The target was an ArsR family transcriptional regulator from the Asgard group of archaea, and the sequence used may represent a single domain of it. The site combined an acidic helical surface with neighbouring loops and strands bearing polar and hydrophobic side chains.

Target sequence: MPGMKEKLDRSEAILKKKRNTRQGLKMRNKILKYLFEAETHRATAPEIAENIDESYRVVTYHLSNMLQEKVVEKEKHSHINIWKITGLGQQTIRKWIEQNSKKD

The starting binder was a nanobody (VHH) of 114 residues: QVQLVETGGGLVQPGGSLRLSCTASGFTVSKKQMTWYRQAPGKQRELVAVISSRGGTRNYTDSVRGRFTISRDNTKNMVYLQMNSLKPEDTAVYYCNVVSNLSWGQGTQVTVSS

Modelled complex:
Amino acid sequence: MPGMKEKLDRSEAILKKKRNTRQGLKMRNKILKYLFEAETHRATAPEIAENIDESYRVVTYHLSNMLQEKVVEKEKHSHINIWKITGLGQQTIRKWIEQNSKKD
Amino acid sequence: QVQLVETGGGLVQPGGSLRLSCTASGFTVSKKQMTWYRQAPGKQRELVAVISSRGGTRNYTDSVRGRFTISRDNTKNMVYLQMNSLKPEDTAVYYCNVVSNLSWGQGTQVTVSS
């Protein structure tokens, strides 16, 4: 598939203006897409950061917000957190992927 | 079919070292986060270590940090656990897996005893 285009549903973007910039939504979609498309649906934060080419700090910042929004959850193993996309998270990113595929 | 084979366990004295190996077949370990777990008698299986798919990061539980090192060799389709400064509480059957866990191998027994 050619390079992924970021596309925001215009109604979703309007509804999300209070909480996130377009840059913030792009980052969260990269994280969700990685988790959704990975065979595991699970990853540590360093794994995500390495594979989407973002800093650990940026990734963990967004993961903590996404946890409160219930699009991800975490499994604690001592201080190791394994992040997992939820059903709500899958619905969210699936719609985004479908919309971007149609416009290509 | 997916198969994971753990080797390298044995009987060792406290303070000793062992190197465990995990050979994967039916899939490639490249691009996968790989793990080691252990299970002591009468206890639940617990996560010990995780290595990122690119190998850039390694994470450990508190009880083994500084003593164990997870590593990978993608060209051999293998994952390793170097265990140093072994203690009696490290006695367990050790298993490797992918983070999503599809199937468990037989594991390899590590026994730390005088």

All structures and outcomes described here came from computational prediction, with nothing measured in the laboratory. Residues are numbered sequentially along each chain, without an antibody numbering scheme.

In the starting model, the binder's CDR2 lay against the helical surface around target E47, E50 and N51, while CDR1 and CDR3 met the loop running from target E39 to T44. Framework residues covered target H77 to I80. Each candidate carried one change and was compared with its parent, the best design at that point.

The first candidate carried S100K in CDR3, where serine rested against target T40. Predicted binding was essentially unchanged, and the starting design remained the parent. Lysine reached target R42 as well as T40, but the nearness of two positive charges may have cancelled any benefit.

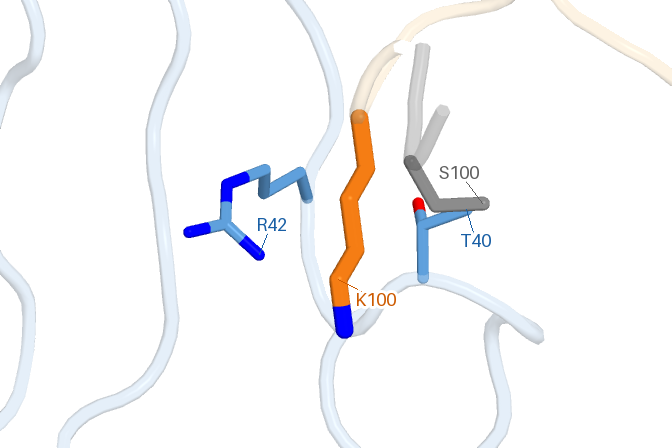
S100K beside target T40 and R42, with the old side chain in gray, the new one in orange and target residues in blue. The close-ups each come from a single predicted structure, whose polar contacts are dashed; the text counts only contacts that most of the models share.

R54Y replaced a CDR2 arginine that lay against target E50, hydrogen-bonded to its backbone and formed a salt bridge with target D53. This candidate was expected to be a weaker binder. It could not be placed reliably on the target, but the loss of a positive charge beside an acidic surface was a plausible cause.

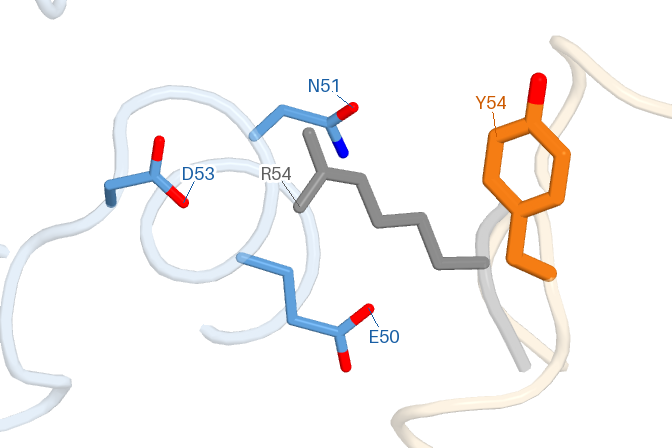
R54Y laid onto the parent's pose, with target E50, N51 and D53.

V50M lengthened a CDR2 side chain that touched target I80. The change was predicted to be severely damaging. No dependable complex emerged, so it can only be suggested that the long, flexible methionine fitted poorly in a space suited to a compact, branched residue.

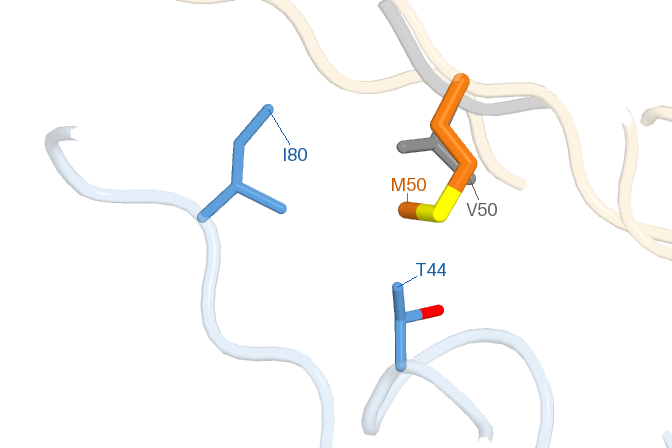
V50M superimposed on the parent's pose, near target T44 and I80.

G56P altered a CDR2 glycine that only grazed target E50. Predicted binding was reduced, and the binding mode was uncertain. Since glycine had offered little direct contact, proline's restricted backbone may have disturbed the shape of the loop.

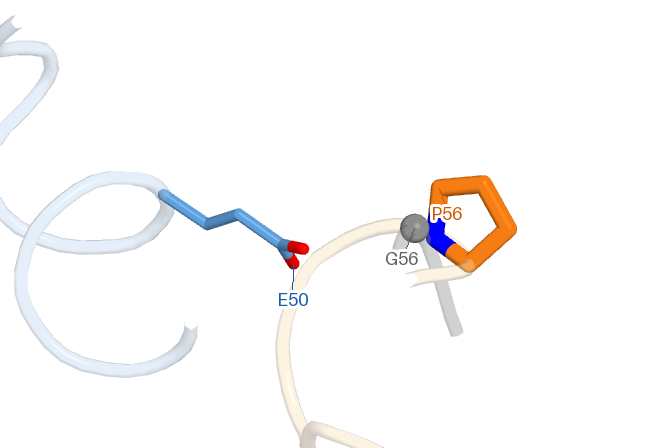
G56P overlaid on the parent's pose, beside target E50.

In CDR1, Q33L replaced a glutamine that hydrogen-bonded to the backbone of target R42 and T44 and lay against A43 and E47. The change was computed to be unfavorable. The model gave no trustworthy arrangement, but a leucine side chain cannot form hydrogen bonds and would probably have left those backbone groups without a partner.

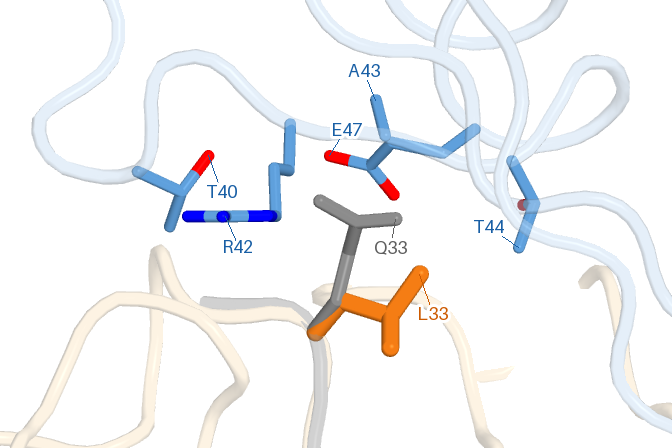
Q33L laid onto the parent's pose, with target T40, R42, A43, T44 and E47.

S53Y put an aromatic ring where a CDR2 serine hydrogen-bonded to target E47 and N51. It was expected to reduce affinity. The new contacts could not be established, although tyrosine's hydroxyl probably lay too far from the backbone to reproduce serine's bonds.

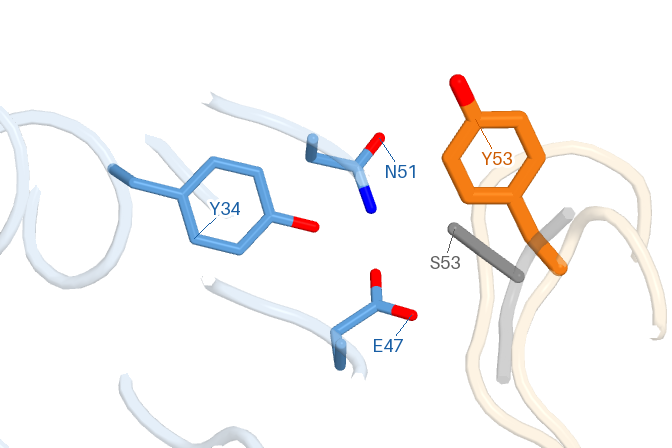
S53Y superimposed on the parent's pose, with target Y34, E47 and N51.

S100Q returned to the CDR3 serine beside target T40. The change was predicted to be tolerated but brought no clear gain, and it was not kept. Glutamine retained the T40 contact and hydrogen-bonded to target R42. As with lysine, extra contact from this position seemed to count for little.

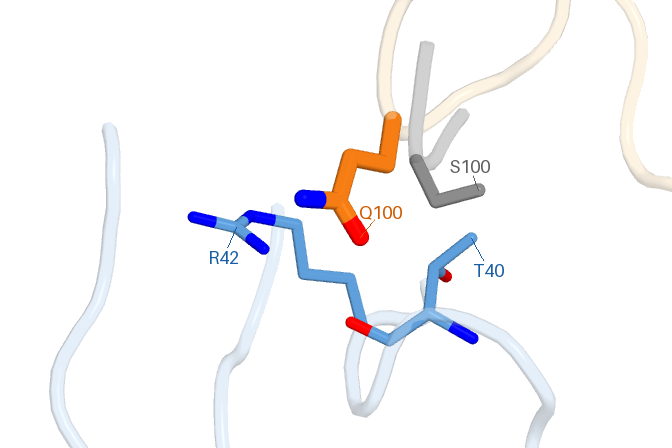
S100Q with target T40 and R42.

S52R exchanged a CDR2 serine, hydrogen-bonded to target E50, for arginine. The candidate was expected to be a much weaker binder, and its position on the target was unresolved. Although the charge complemented the acidic helix, there was probably too little room for so large a residue.

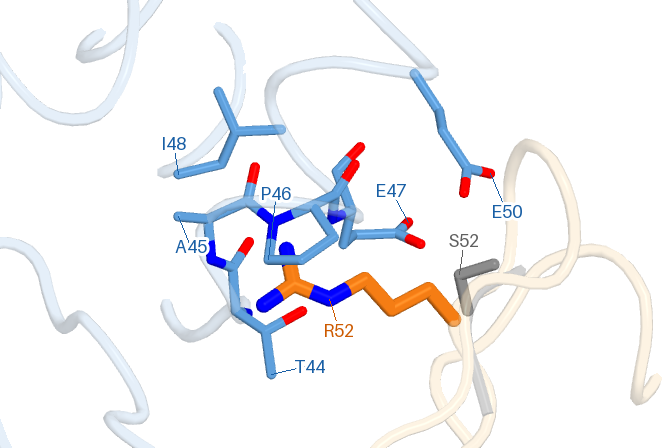
S52R overlaid on the parent's pose, with target T44 to I48 and E50.

V50E introduced an acid at the valine that contacted target I80. Predicted binding was sharply reduced. No reliable structure was obtained, but burying a carboxylate against a hydrophobic side chain would likely have cost it its hydration with little in return.

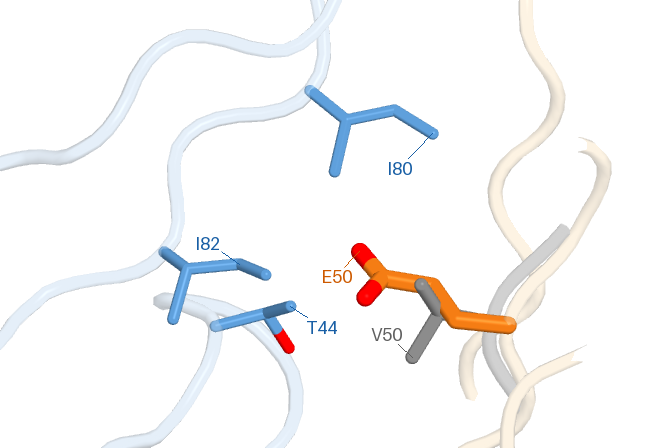
V50E laid onto the parent's pose, with target T44, I80 and I82.

G55H added a side chain to a CDR2 glycine in marginal contact with target E50. It was computed to be strongly unfavorable. Without a credible model of the complex the cause stayed unclear, though the rigid ring may have been hard to accommodate close to the loop backbone.

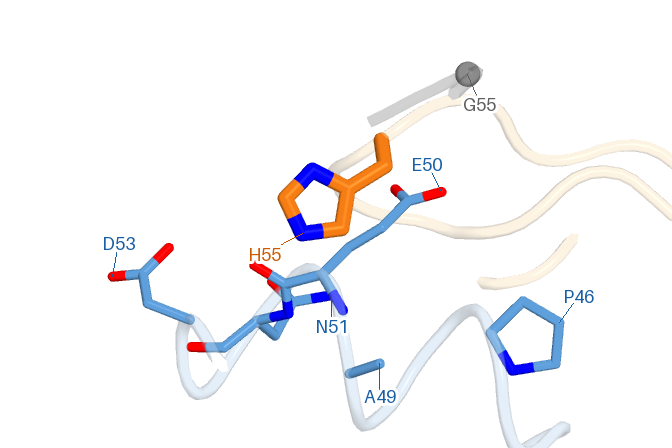
G55H superimposed on the parent's pose, with target P46, A49, E50, N51 and D53.

V99L enlarged a CDR3 valine that leaned on target R42. The change was expected to enhance affinity, and this candidate became the parent. Leucine contacted target R42, A43 and I82, and its backbone hydrogen-bonded to R42, while binder R54 gained a hydrogen bond to target N51. The longer side chain probably filled a hydrophobic patch beyond valine's reach.

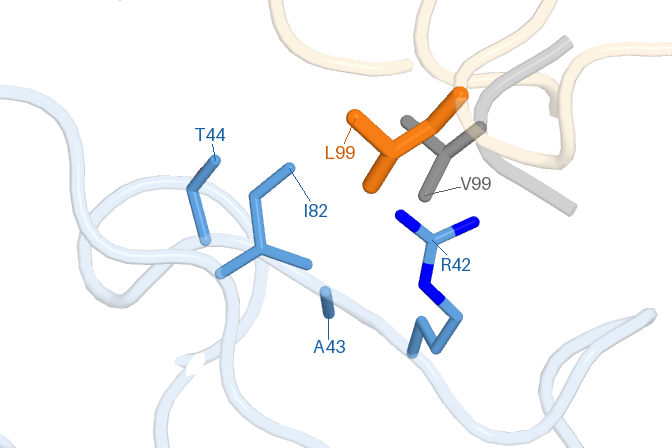
V99L with target R42, A43, T44 and I82.

On this parent, Q33S shortened the glutamine that bonded to the backbone of target R42 and T44 and touched A43 and E47. It was predicted to be highly damaging. Serine hydrogen-bonded to T44 and still touched E47, but the binder shifted. New backbone hydrogen bonds formed from binder K31, L99 and S100, whereas K32 lost its salt bridge to target E39, S52 its bond to target E50, and S53 its backbone bond to target E47. Together with Q33L, this suggested that both the length and the polar tip of glutamine held the binder in register.

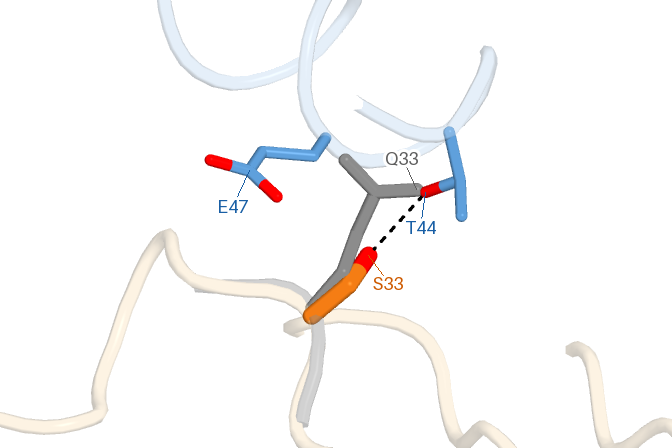
Q33S with target T44 and E47, the parent laid onto the new pose.

V50I added a methyl group to the valine facing target I80. Predicted binding stayed about the same, so valine was retained. Isoleucine touched target T44 as well as I80. Unlike methionine and glutamate, it shared valine's beta-branched hydrophobic shape, which may explain its acceptance.

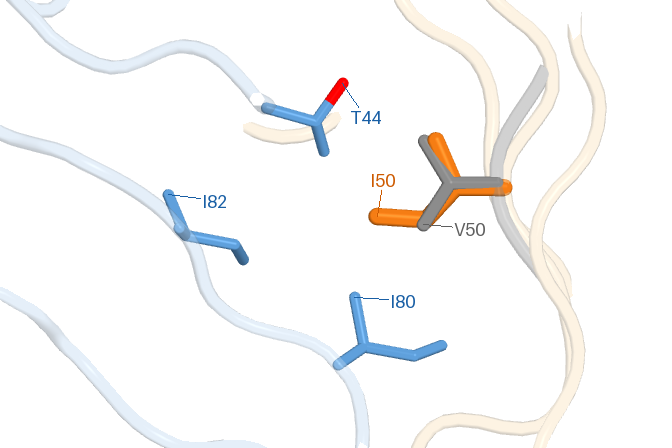
V50I with target T44, I80 and I82.

N59Q extended a CDR2 asparagine that also lay against target I80. The candidate was expected to be a stronger binder, and the change was carried forward with V99L. Glutamine touched both P46 and I80 of the target, and bridging them was a likely source of the gain. Nearby, binder Q33 gained a hydrogen bond to target T44 and lost the one to the R42 backbone.

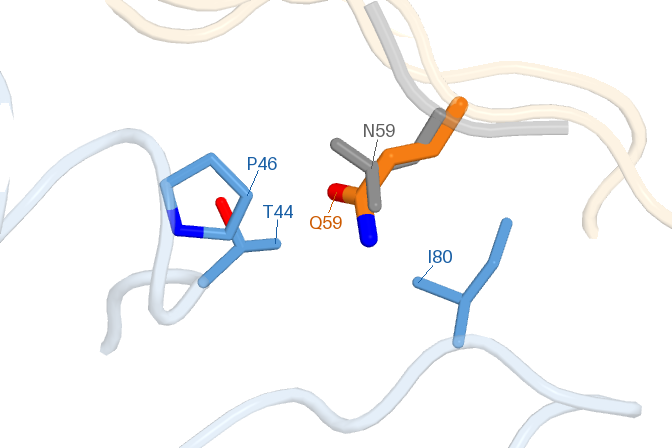
N59Q with target T44, P46 and I80.

G55R placed arginine at the glycine that brushed target E50. It was computed to be favorable and joined the parent. The new residue lay along E50 and hydrogen-bonded to it through the binder backbone. Binder Y60 and R65 gained hydrogen bonds to target H79, while the losses included the backbone bond from binder T57 to E50. A flexible cation may have suited this acidic surface better than histidine's ring, although no salt bridge appeared and the two were tried on different parents.

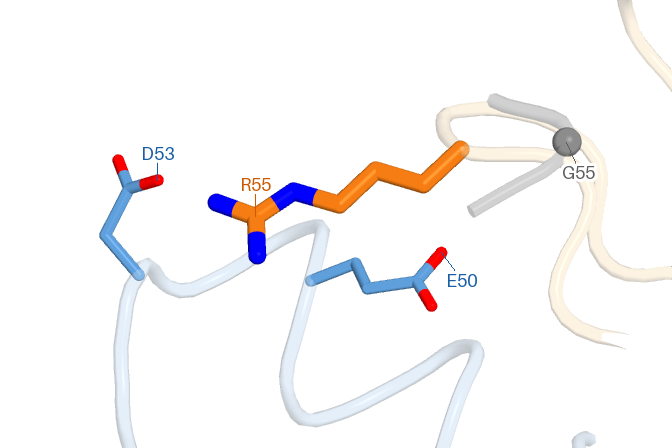
G55R with target E50 and D53.

S53T added a methyl group to the serine that, in this parent, bonded to target E47 through both backbone and side chain. The change was predicted to be neutral and was not adopted. Threonine preserved those bonds, packed against E47 and hydrogen-bonded to target N51. Given the tyrosine result, a hydroxyl close to the backbone seemed to be what mattered.

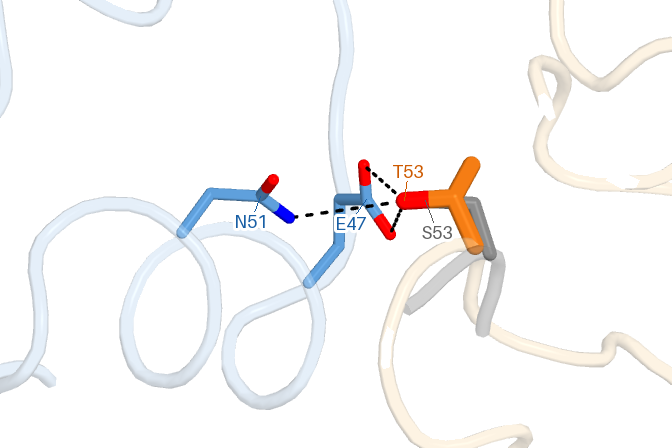
S53T with target E47 and N51.

Q59F substituted phenylalanine for the glutamine spanning target P46 and I80. It was expected to reduce affinity greatly. The ring touched the same residues, but binder Y60 and R65 lost their hydrogen bonds to target H79. Its bulk may have displaced the adjoining framework, though the contacts only partly explained so large an effect.

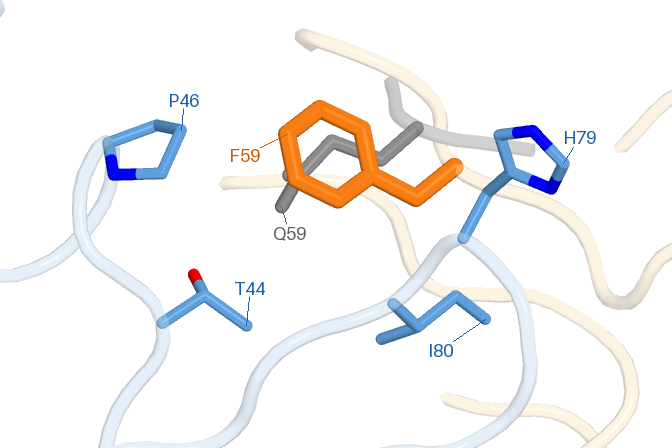
Q59F with target T44, P46, H79 and I80.

S100G removed the CDR3 side chain that rested on target T40. Predicted binding was improved, and the candidate became the new parent. Glycine only skimmed target T40 and R42, while binder Q59 gained a hydrogen bond to target T44 and binder R65 lost its bond to target H79. The local contacts did not explain the gain. Since longer side chains had made no difference, greater backbone freedom may have let CDR3 settle more comfortably.

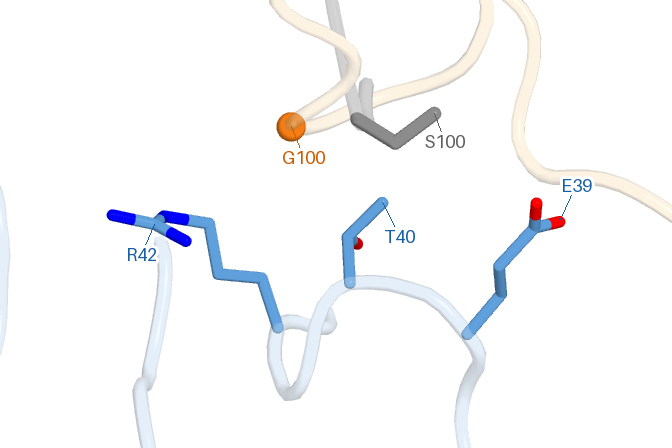
S100G with target E39, T40 and R42.

L99E replaced the leucine that now sat against target A43 and I82, with its backbone bonded to target T40. This candidate was expected to be a far weaker binder and was discarded. Glutamate formed a salt bridge with target R42 and a hydrogen bond to T40, but gave up the hydrophobic contacts. Binder Q33 also traded its contacts with target R42 and A43 for new ones with T44, and binder L47 lost touch with target I80. The ion pair apparently could not repay the lost packing.

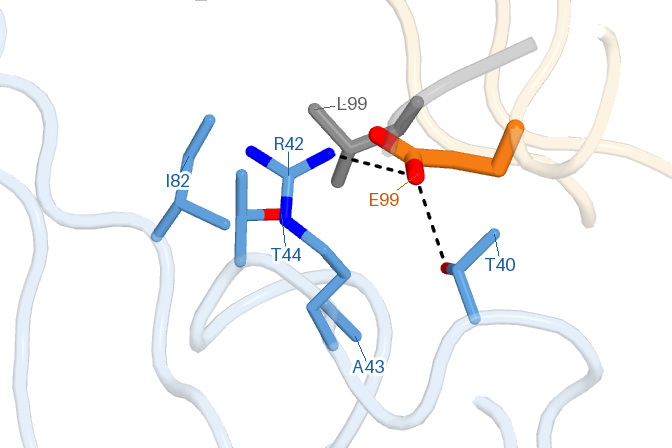
L99E with target T40, R42, A43, T44 and I82.

The best design overall carried G55R+N59Q+V99L+S100G. It was expected to be a much stronger binder than the starting nanobody, and its interface was modelled with confidence.

Final sequence: QVQLVETGGGLVQPGGSLRLSCTASGFTVSKKQMTWYRQAPGKQRELVAVISSRRGTRQYTDSVRGRFTISRDNTKNMVYLQMNSLKPEDTAVYYCNVLGNLSWGQGTQVTVSS

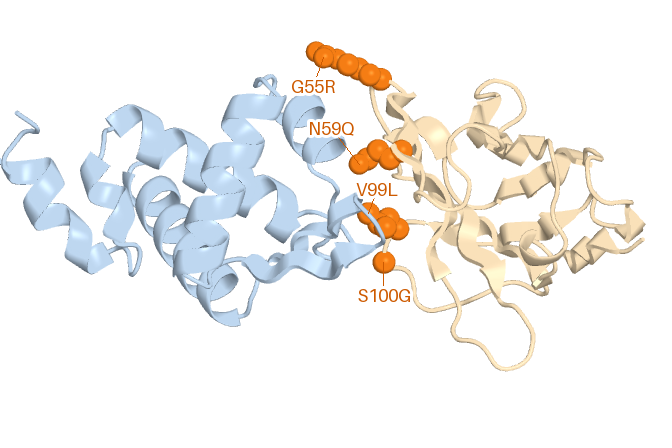
The whole final complex, with the target in pale blue, the binder in pale orange and the side chains that differ from the start as orange spheres.

Taken together, the predictions favored a binder that met the target's acidic helix with small hydroxyl residues at close range and flexible cations alongside. Binder S52 and T57 bonded to target E50, either serine or threonine at position 53 served target E47, and binder R54 and R55 lay over E50, with R54 reaching target D53. Against the target's E39 to T44 loop, glutamine was preferred at binder position 33, probably for its reach to the backbone, and glycine at position 100. The salt bridge from binder K32 to target E39 and the framework contacts of L47, T61 and D62 completed the interface, although these residues, like T57, were never varied.

Around target A43, P46, I80 and I82, the predictions favored closely fitting side chains: leucine at binder position 99, valine or isoleucine at 50, and glutamine at 59. They disfavored acids at 50 and 99, even where a salt bridge formed, along with methionine at 50, arginine at 52, proline at 56, and the aromatic rings tried at 53, 54, 55 and 59. Added contacts and complementary charge did not by themselves improve predicted binding, which appeared to depend on a side chain whose size, shape and polarity suited its position.